Reading the interface of a minibinder for a COQ10 START domain

A lysine, reaching out from a short loop between two strands, stands out at this site on the Coenzyme Q-binding protein COQ10 START domain-containing protein from Methylococcales. The site also takes in a leucine-rich stretch of helix, and the binder is a helical miniprotein of 64 residues. Every structure here, and every gain, loss or lack of change, is estimated by computation rather than measured.

Target sequence: MSSFHKQVTVHYTADQMYELVNDINAYSTFIPLCVSSEVHEQDHKLRATIKIAKGKIGFGFTTVNTMEKGRSITMNLENGPFKTLKGVWQFNPLGTEECIISLHFDFDFSNKLLGVALGGLFKQLCDSMVESFRKQAAVRYG

Starting binder sequence: DKDLEQLGMTLEDMRQVVRFLLKAPGKARELRKIGAQMTPDDFEVFMSLVIRVTKEMEAEEANN

Here is the predicted structure of the unmutated complex.
Amino acid sequence: MSSFHKQVTVHYTADQMYELVNDINAYSTFIPLCVSSEVHEQDHKLRATIKIAKGKIGFGFTTVNTMEKGRSITMNLENGPFKTLKGVWQFNPLGTEECIISLHFDFDFSNKLLGVALGGLFKQLCDSMVESFRKQAAVRYG
Amino acid sequence: DKDLEQLGMTLEDMRQVVRFLLKAPGKARELRKIGAQMTPDDFEVFMSLVIRVTKEMEAEEANN
């Protein structure tokens, strides 16, 4: 079992950052490792499919997302090269114009060979996502 | 398959490599040894084949 955790304080509200992070269709336009991102809403479930790549190394995965508006996004594995995958974004207000955004993933690839081959790429995606959202907030909100 | 042709391998060659790697106690070490015998471009192709073929073999074992 592997995990990733990263948090940053940003000068944007929790609501602003929640809306930015929950706009999954836009990911491929500003997250360098994300080559495609799609959202499909069926049967009261929001499904997100993310494809990541660095050079010829890549993979895709699909999560079912559960949202607490302005507070959290929980991502549970539906499809991908994982035995298990669970992620949580949290958006914690700091006063009126700031928040802490945090990303946590617990994950285990389908086998140890895939873990050796893809684990670094997945962690790099997670790290890149946090920084990309920090930068994109300035683009979207000023 | 252009990636297999680039490496001069058949699909069955690649499947045997994946079987070896799946059983190896030090998978990262074996991959480094293999990569040392290739150009960086060839190793990138090799790793993409390892990932693809491993996923295909898992799918075959899980269902048919």
């Amino acid at each position: 079992m592997s995990s990733f955790h990263k948090q940053v304080t940003v000068h944007y509200t929790a609501d602003q950052m929640y809306e930015l992070v929950n706009d999954i269709n836009a990911y491929s336009t500003f997250i360098p490792l994300c080559v495609s991102s799609e959202v499909h809403e069926q049967d009261h479930k929001l499904r997100a499919t993310i494809k990541i790549a660095k050079g010829k190394i890549g993979f895709g995965f699909t999560t079912v997302n559960t949202m607490e508006k302005g507070r959290s996004i929980t991502m549970n594995l539906e499809n991908g090269p994982f035995k298990t995958l669970k992620g949580v974004w949290q958006f914690n207000p700091l006063g009126t114009e700031e928040c802490i955004i945090s990303l946590h993933f617990d994950f285990d690839f389908s086998n140890k060979l895939l873990g050796v081959a893809l684990g670094g790429l997945f962690k790099q995606l997670c790290d890149s996502m946090v920084e990309s959202f920090r930068k994109q907030a300035a683009v979207r909100y000023g | 398959d252009k990636d297999l042709e680039q490496l001069g391998m058949t699909l069955e060659d690649m499947r045997q490599v994946v079987r070896f790697l799946l059983k190896a106690p030090g998978k990262a070490r074996e991959l480094r040894k293999i990569g040392a015998q290739m150009t960086p471009d060839d190793f990138e192709v090799f790793m993409s084949l390892v990932i693809r073929v491993t996923k295909e073999m898992e799918a075959e074992e899980a269902n048919n």

The lysine is the target's K56. At the outset, the binder's fourth helix runs from this residue past target I57, A117 and L118 to L114 and N111, while its second and third helices meet target L113. Each variant is compared with the parent, the best design up to that point. Mutated positions always belong to the binder.

1. Mutating V to E at position 50 and I to Y at position 51 is predicted to be damaging. In the parent, V50 rests against target L113, and I51 sits among target I57, A117 and L118. The variant has no reliable docked structure. A charge beside a leucine and a large ring in a close-fitting spot are both plausible causes, so the starting design remains the parent.

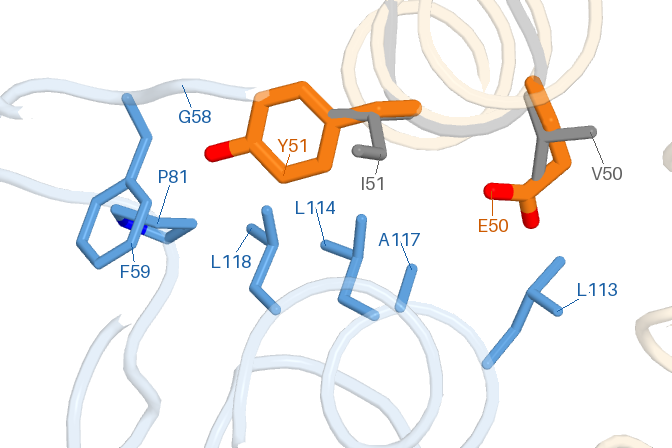
V to E at position 50 and I to Y at position 51 are overlaid on the parent's pose near target L113, A117 and L118, with old side chains gray, new ones orange and target residues blue. Here and below, any dashes link polar atoms that lie close in one sampled model; the description keeps to bonds found in a majority of the models.

2. With I to L at position 51 alone, predicted binding is reduced, and the binder can no longer be placed with confidence. Leucine matches isoleucine in size and greasiness but branches one carbon farther from the backbone. The surface formed by target I57, A117 and L118 therefore seems to read shape as well as hydrophobicity. The parent keeps I51.

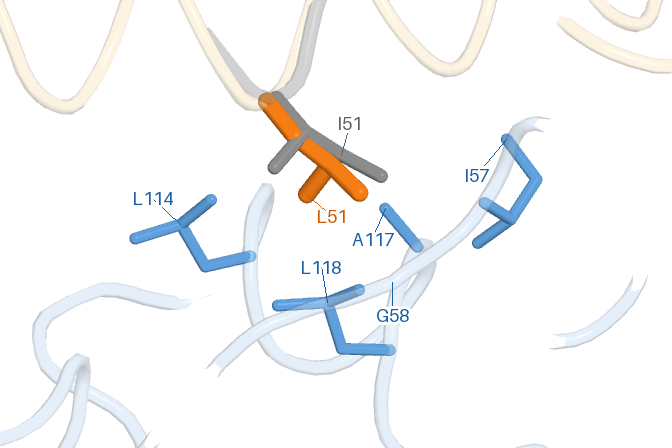
I to L at position 51 is overlaid on the parent's pose beside target I57, A117 and L118.

3. The modelled interaction gets weaker with L to W at position 21 and E to W at position 58. Binder L21 normally touches target L113, and E58 hydrogen-bonds to target N111. Tryptophan may crowd the first site and cannot mimic a carboxylate at the second, but the variant's placement is too uncertain to tell. Neither mutation is kept.

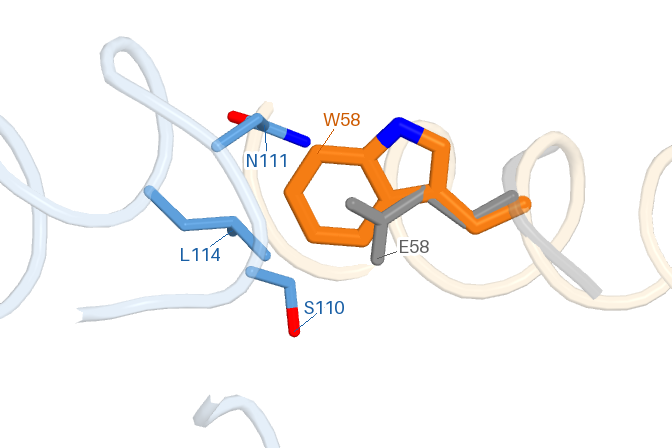
E to W at position 58 is overlaid on the parent's pose near target S110 and N111.

4. D to M at position 3, together with A to E at position 28, lowers predicted binding and is discarded. Methionine cannot form the salt bridge that D3 makes with target K56, and glutamate puts a charge where A28 grazes the nonpolar target V116. No dependable arrangement emerges to show which matters more.

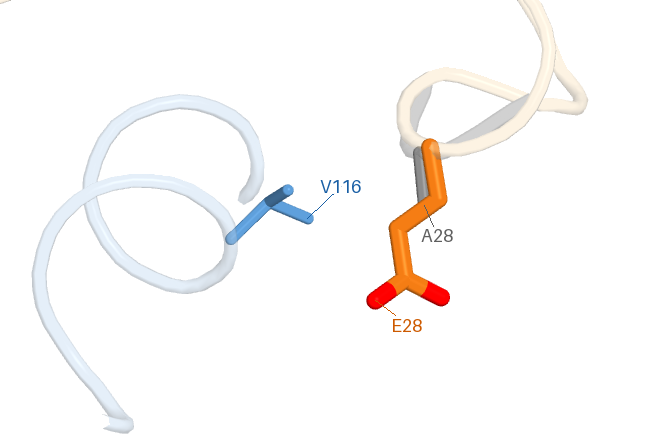
A to E at position 28 is shown beside target V116.

5. Combining E to R at position 44 with I to T at position 51 is predicted to be damaging, so the parent stands. Binder E44 lies along target G55 and K56 and hydrogen-bonds to the K56 backbone, where arginine would bring like charges together. Threonine branches as isoleucine does, but offers a hydroxyl to a hydrophobic patch. Either could explain why the complex is no longer well defined.

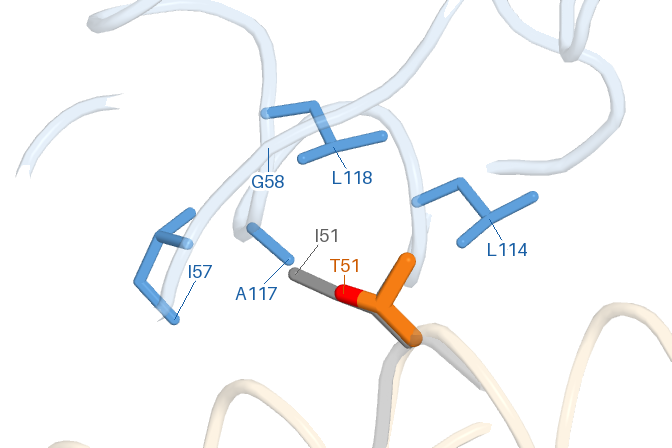
I to T at position 51 is overlaid on the parent's pose near target I57, A117 and L118.

6. For I to F at position 51 and E to H at position 58, predicted binding is reduced. The docking is uncertain and the variant is dropped. Phenylalanine is hydrophobic, but its ring may be too broad for the space by target I57 and L118. Histidine may also fail to reproduce the bond from E58 to target N111.

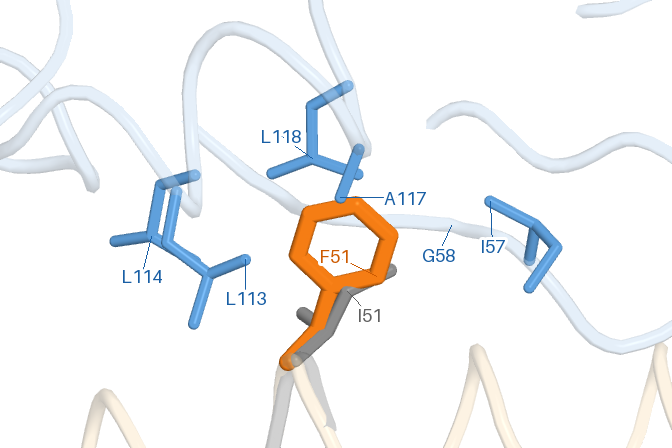
I to F at position 51 is overlaid on the parent's pose among target I57, A117 and L118.

7. The pairing of S to A at position 48 and I to V at position 51 is predicted to be advantageous, and becomes the parent. Binder A48 lies against target K56 as serine did. V51 retains target L118 but loses I57 and A117, while binder M47 now reaches I57. Alanine favors helices and suits the hydrocarbon stem of a lysine, and valine preserves a nonpolar branch next to the backbone. The gain cannot be assigned to either alone.

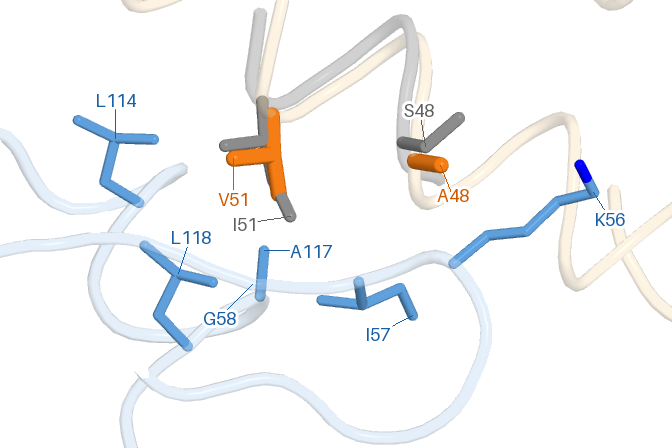
S to A at position 48 and I to V at position 51 are shown with target K56, I57 and L118.

8. With K to A at position 27 and E to R at position 44, the modelled interaction gets much weaker and no trustworthy pose remains. Alanine gives up most of the side chain that K27 lays against target K112 and L113. Arginine again brings positive charge toward target K56, making repulsion a reasonable suspect. The parent is retained.

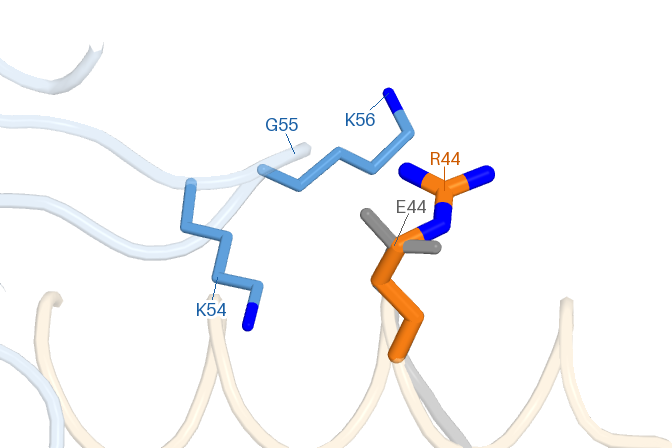
E to R at position 44 is overlaid on the parent's pose near target K54, G55 and K56.

9. D to S at position 3 and K to A at position 27 improve predicted binding, and both are carried forward. The salt bridge to target K56 disappears, and A27 only brushes target L113 and V116. However, binder L22 gains contact with target N111, and the backbone of binder A24 hydrogen-bonds to target K112. A smaller residue at 27 may let this region settle closer. Since A27 also appears in variant 8, suspicion there shifts further toward R44.

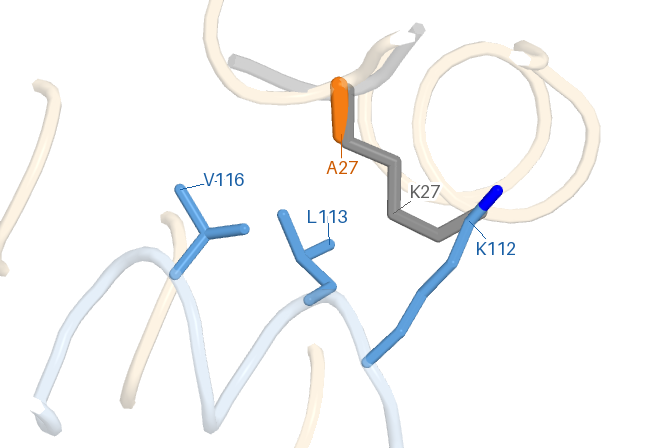
K to A at position 27 is shown with target K112, L113 and V116.

10. Predicted binding falls sharply with L to Y at position 21 and V to A at position 50, and the parent is unchanged. Both original side chains lean on target L113. Enlarging one and shrinking the other might seem a fair exchange, but the variant has no convincing bound structure, which suggests that this leucine needs neighbors of particular shapes.

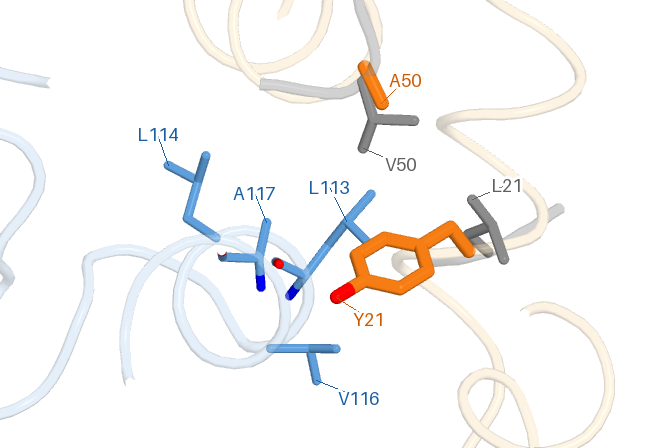
L to Y at position 21 and V to A at position 50 are overlaid on the parent's pose around target L113.

11. On its own, D to S at position 41 is predicted to be damaging, so D41 stays. Neither side chain touches the target consistently. A hydrogen bond from binder E58 to target S110 is lost, far along the helix, but the local contacts do not explain the result. A longer-range attraction between D41 and target K56 is one possibility.

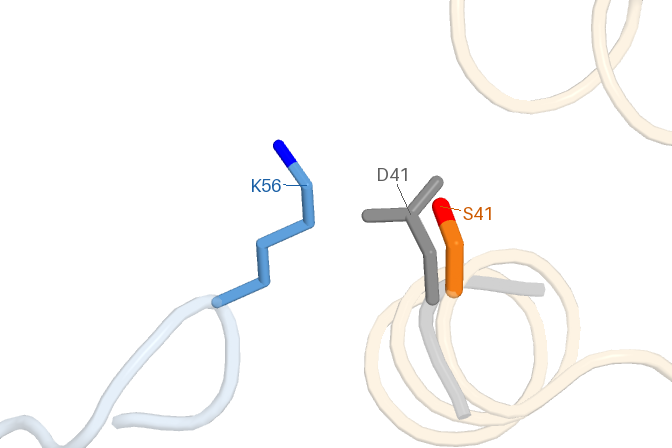
D to S at position 41 is shown with target K56.

12. The modelled interaction gets stronger with S to Y at position 3 and V to I at position 51, giving a new parent. Binder Y3 rests against target K56, which serine did not steadily reach, and an aromatic ring is a natural partner for a lysine. The restored I51 adds target I57 and A117 to its contact with L118, while binder M47 lets go of I57. Either mutation, or both, may supply the gain.

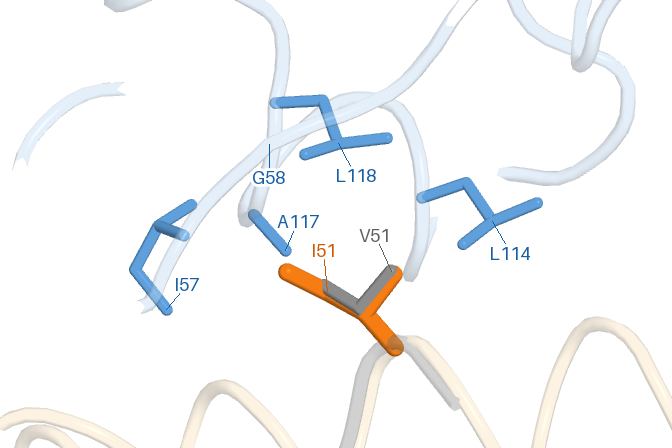
V to I at position 51 is shown among target I57, A117 and L118.

13. K to M at position 55 is predicted to be advantageous and passes into the parent. The lysine already touches target L114, and methionine holds that contact while also reaching target P81. As this is the only mutation, the credit is its own. A flexible, uncharged side chain probably suits these nonpolar neighbors better than one ending in a charge.

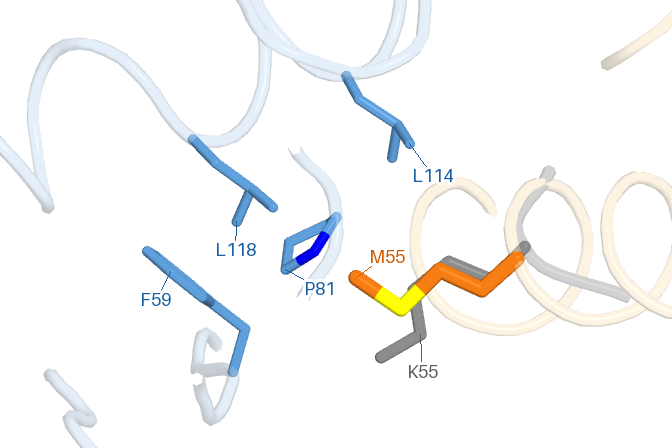
K to M at position 55 is shown near target P81 and L114.

14. After L to M at position 21 and L to P at position 22, predicted binding is greatly reduced, and both leucines are retained. Binder M21 still meets target L113, but P22 loses the hold that leucine has on target N111 and L113. Binder A28 also leaves target V116, although T54 gains target N111. Proline, which lacks a backbone NH and tends to disrupt helices, is the likelier cause.

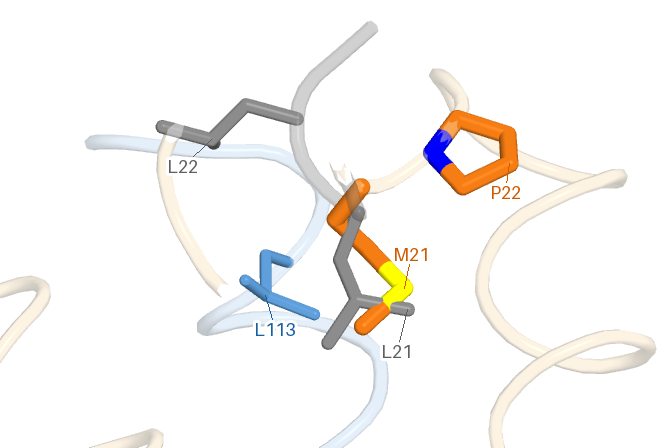
L to M at position 21 and L to P at position 22 are shown near target L113, with the old binder overlaid on the new pose.

15. L to H at position 21 with E to Q at position 58 is predicted to be severely damaging, and is set aside. Histidine brings a polar ring to target L113. Glutamine could in principle still hydrogen-bond to target N111, so position 21 looks more suspect, but the binder's position is too uncertain to confirm this.

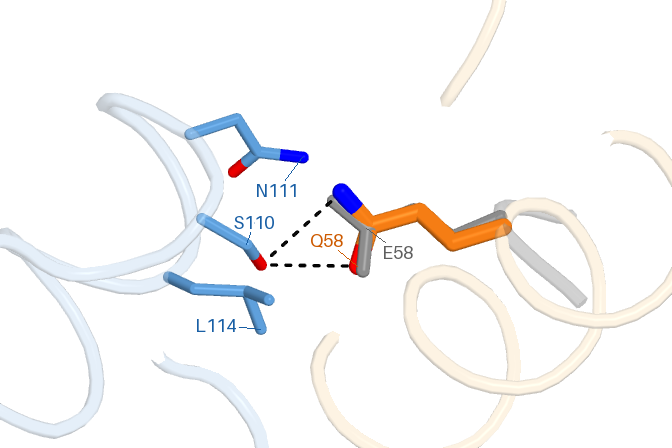
E to Q at position 58 is shown near target S110 and N111.

16. V to A at position 45 is predicted to be tolerated, with essentially no change in modelled binding. Alanine still touches target K56, and binder E44 gains a salt bridge to that lysine. The extra bulk of valine appears dispensable, but with no clear advantage the parent keeps V45.

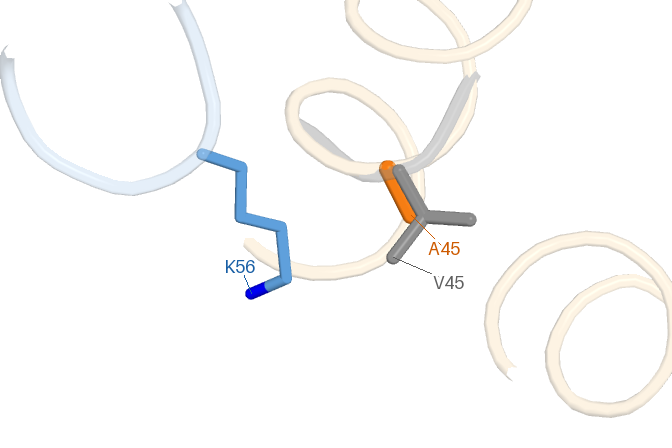
V to A at position 45 is shown beside target K56.

17. The modelled interaction gets far weaker with M to L at position 47 and V to D at position 50, and the parent stands. Binder M47 covers target A117 and V50 adjoins target L113, whereas the variant cannot be docked reliably. As in variant 1, an acid beside L113 would probably be costly to shield from water, though the less adaptable leucine at 47 may contribute.

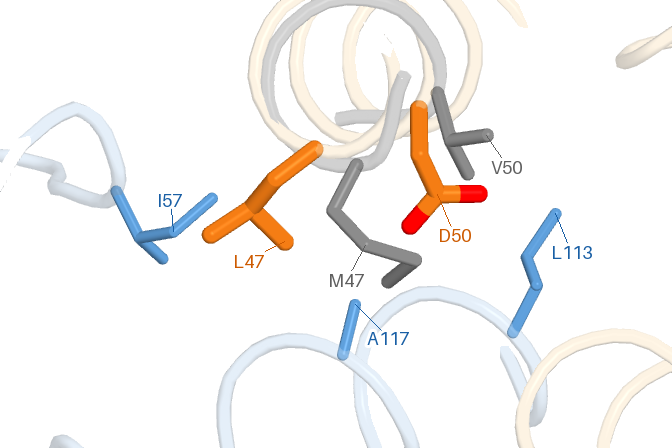
M to L at position 47 and V to D at position 50 are overlaid on the parent's pose near target L113 and A117.

The best design overall is variant 13, with a confidently modelled interface and predicted binding far better than at the start. It carries D to Y at position 3, K to A at 27, S to A at 48 and K to M at 55.

Final binder sequence: DKYLEQLGMTLEDMRQVVRFLLKAPGAARELRKIGAQMTPDDFEVFMALVIRVTMEMEAEEANN

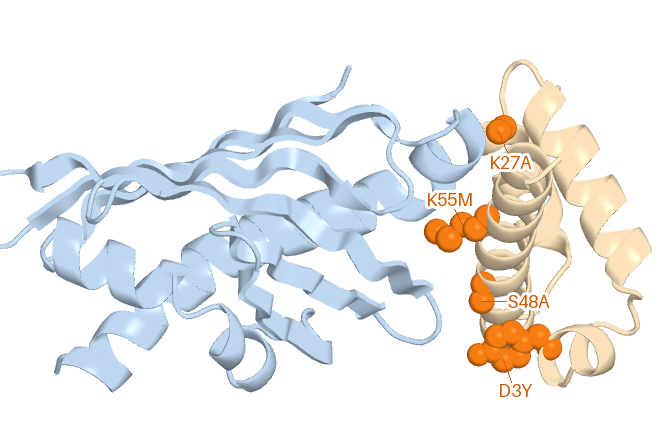
The whole final complex is shown with the target pale blue, the binder pale orange and the side chains that differ from the start as orange spheres.

For this target, the predictions favor closely fitted nonpolar side chains around its leucine-rich helix. Binder L21, L22 and V50 surround target L113, M47 covers A117, and T54 and M55 meet L114, with the methionine extending to P81. Binder position 51, facing target I57, A117 and L118, favors a nonpolar residue branched next to the backbone: isoleucine or valine.

Around target K56, the predictions favor Y3, A48 and a small nonpolar residue at binder position 45, along with the acids D41 and E44. At the other end, they favor keeping binder E58 for its hydrogen bond to target N111, and they accommodate alanines at 27 and 28 near target V116.

The predictions argue against leucine, threonine or aromatic rings at binder position 51, rings at 21, proline at 22, acids at 50 and arginine at 44. Of these warnings, only the one about leucine at 51 rests on a single mutation; the rest are inferred from pairs.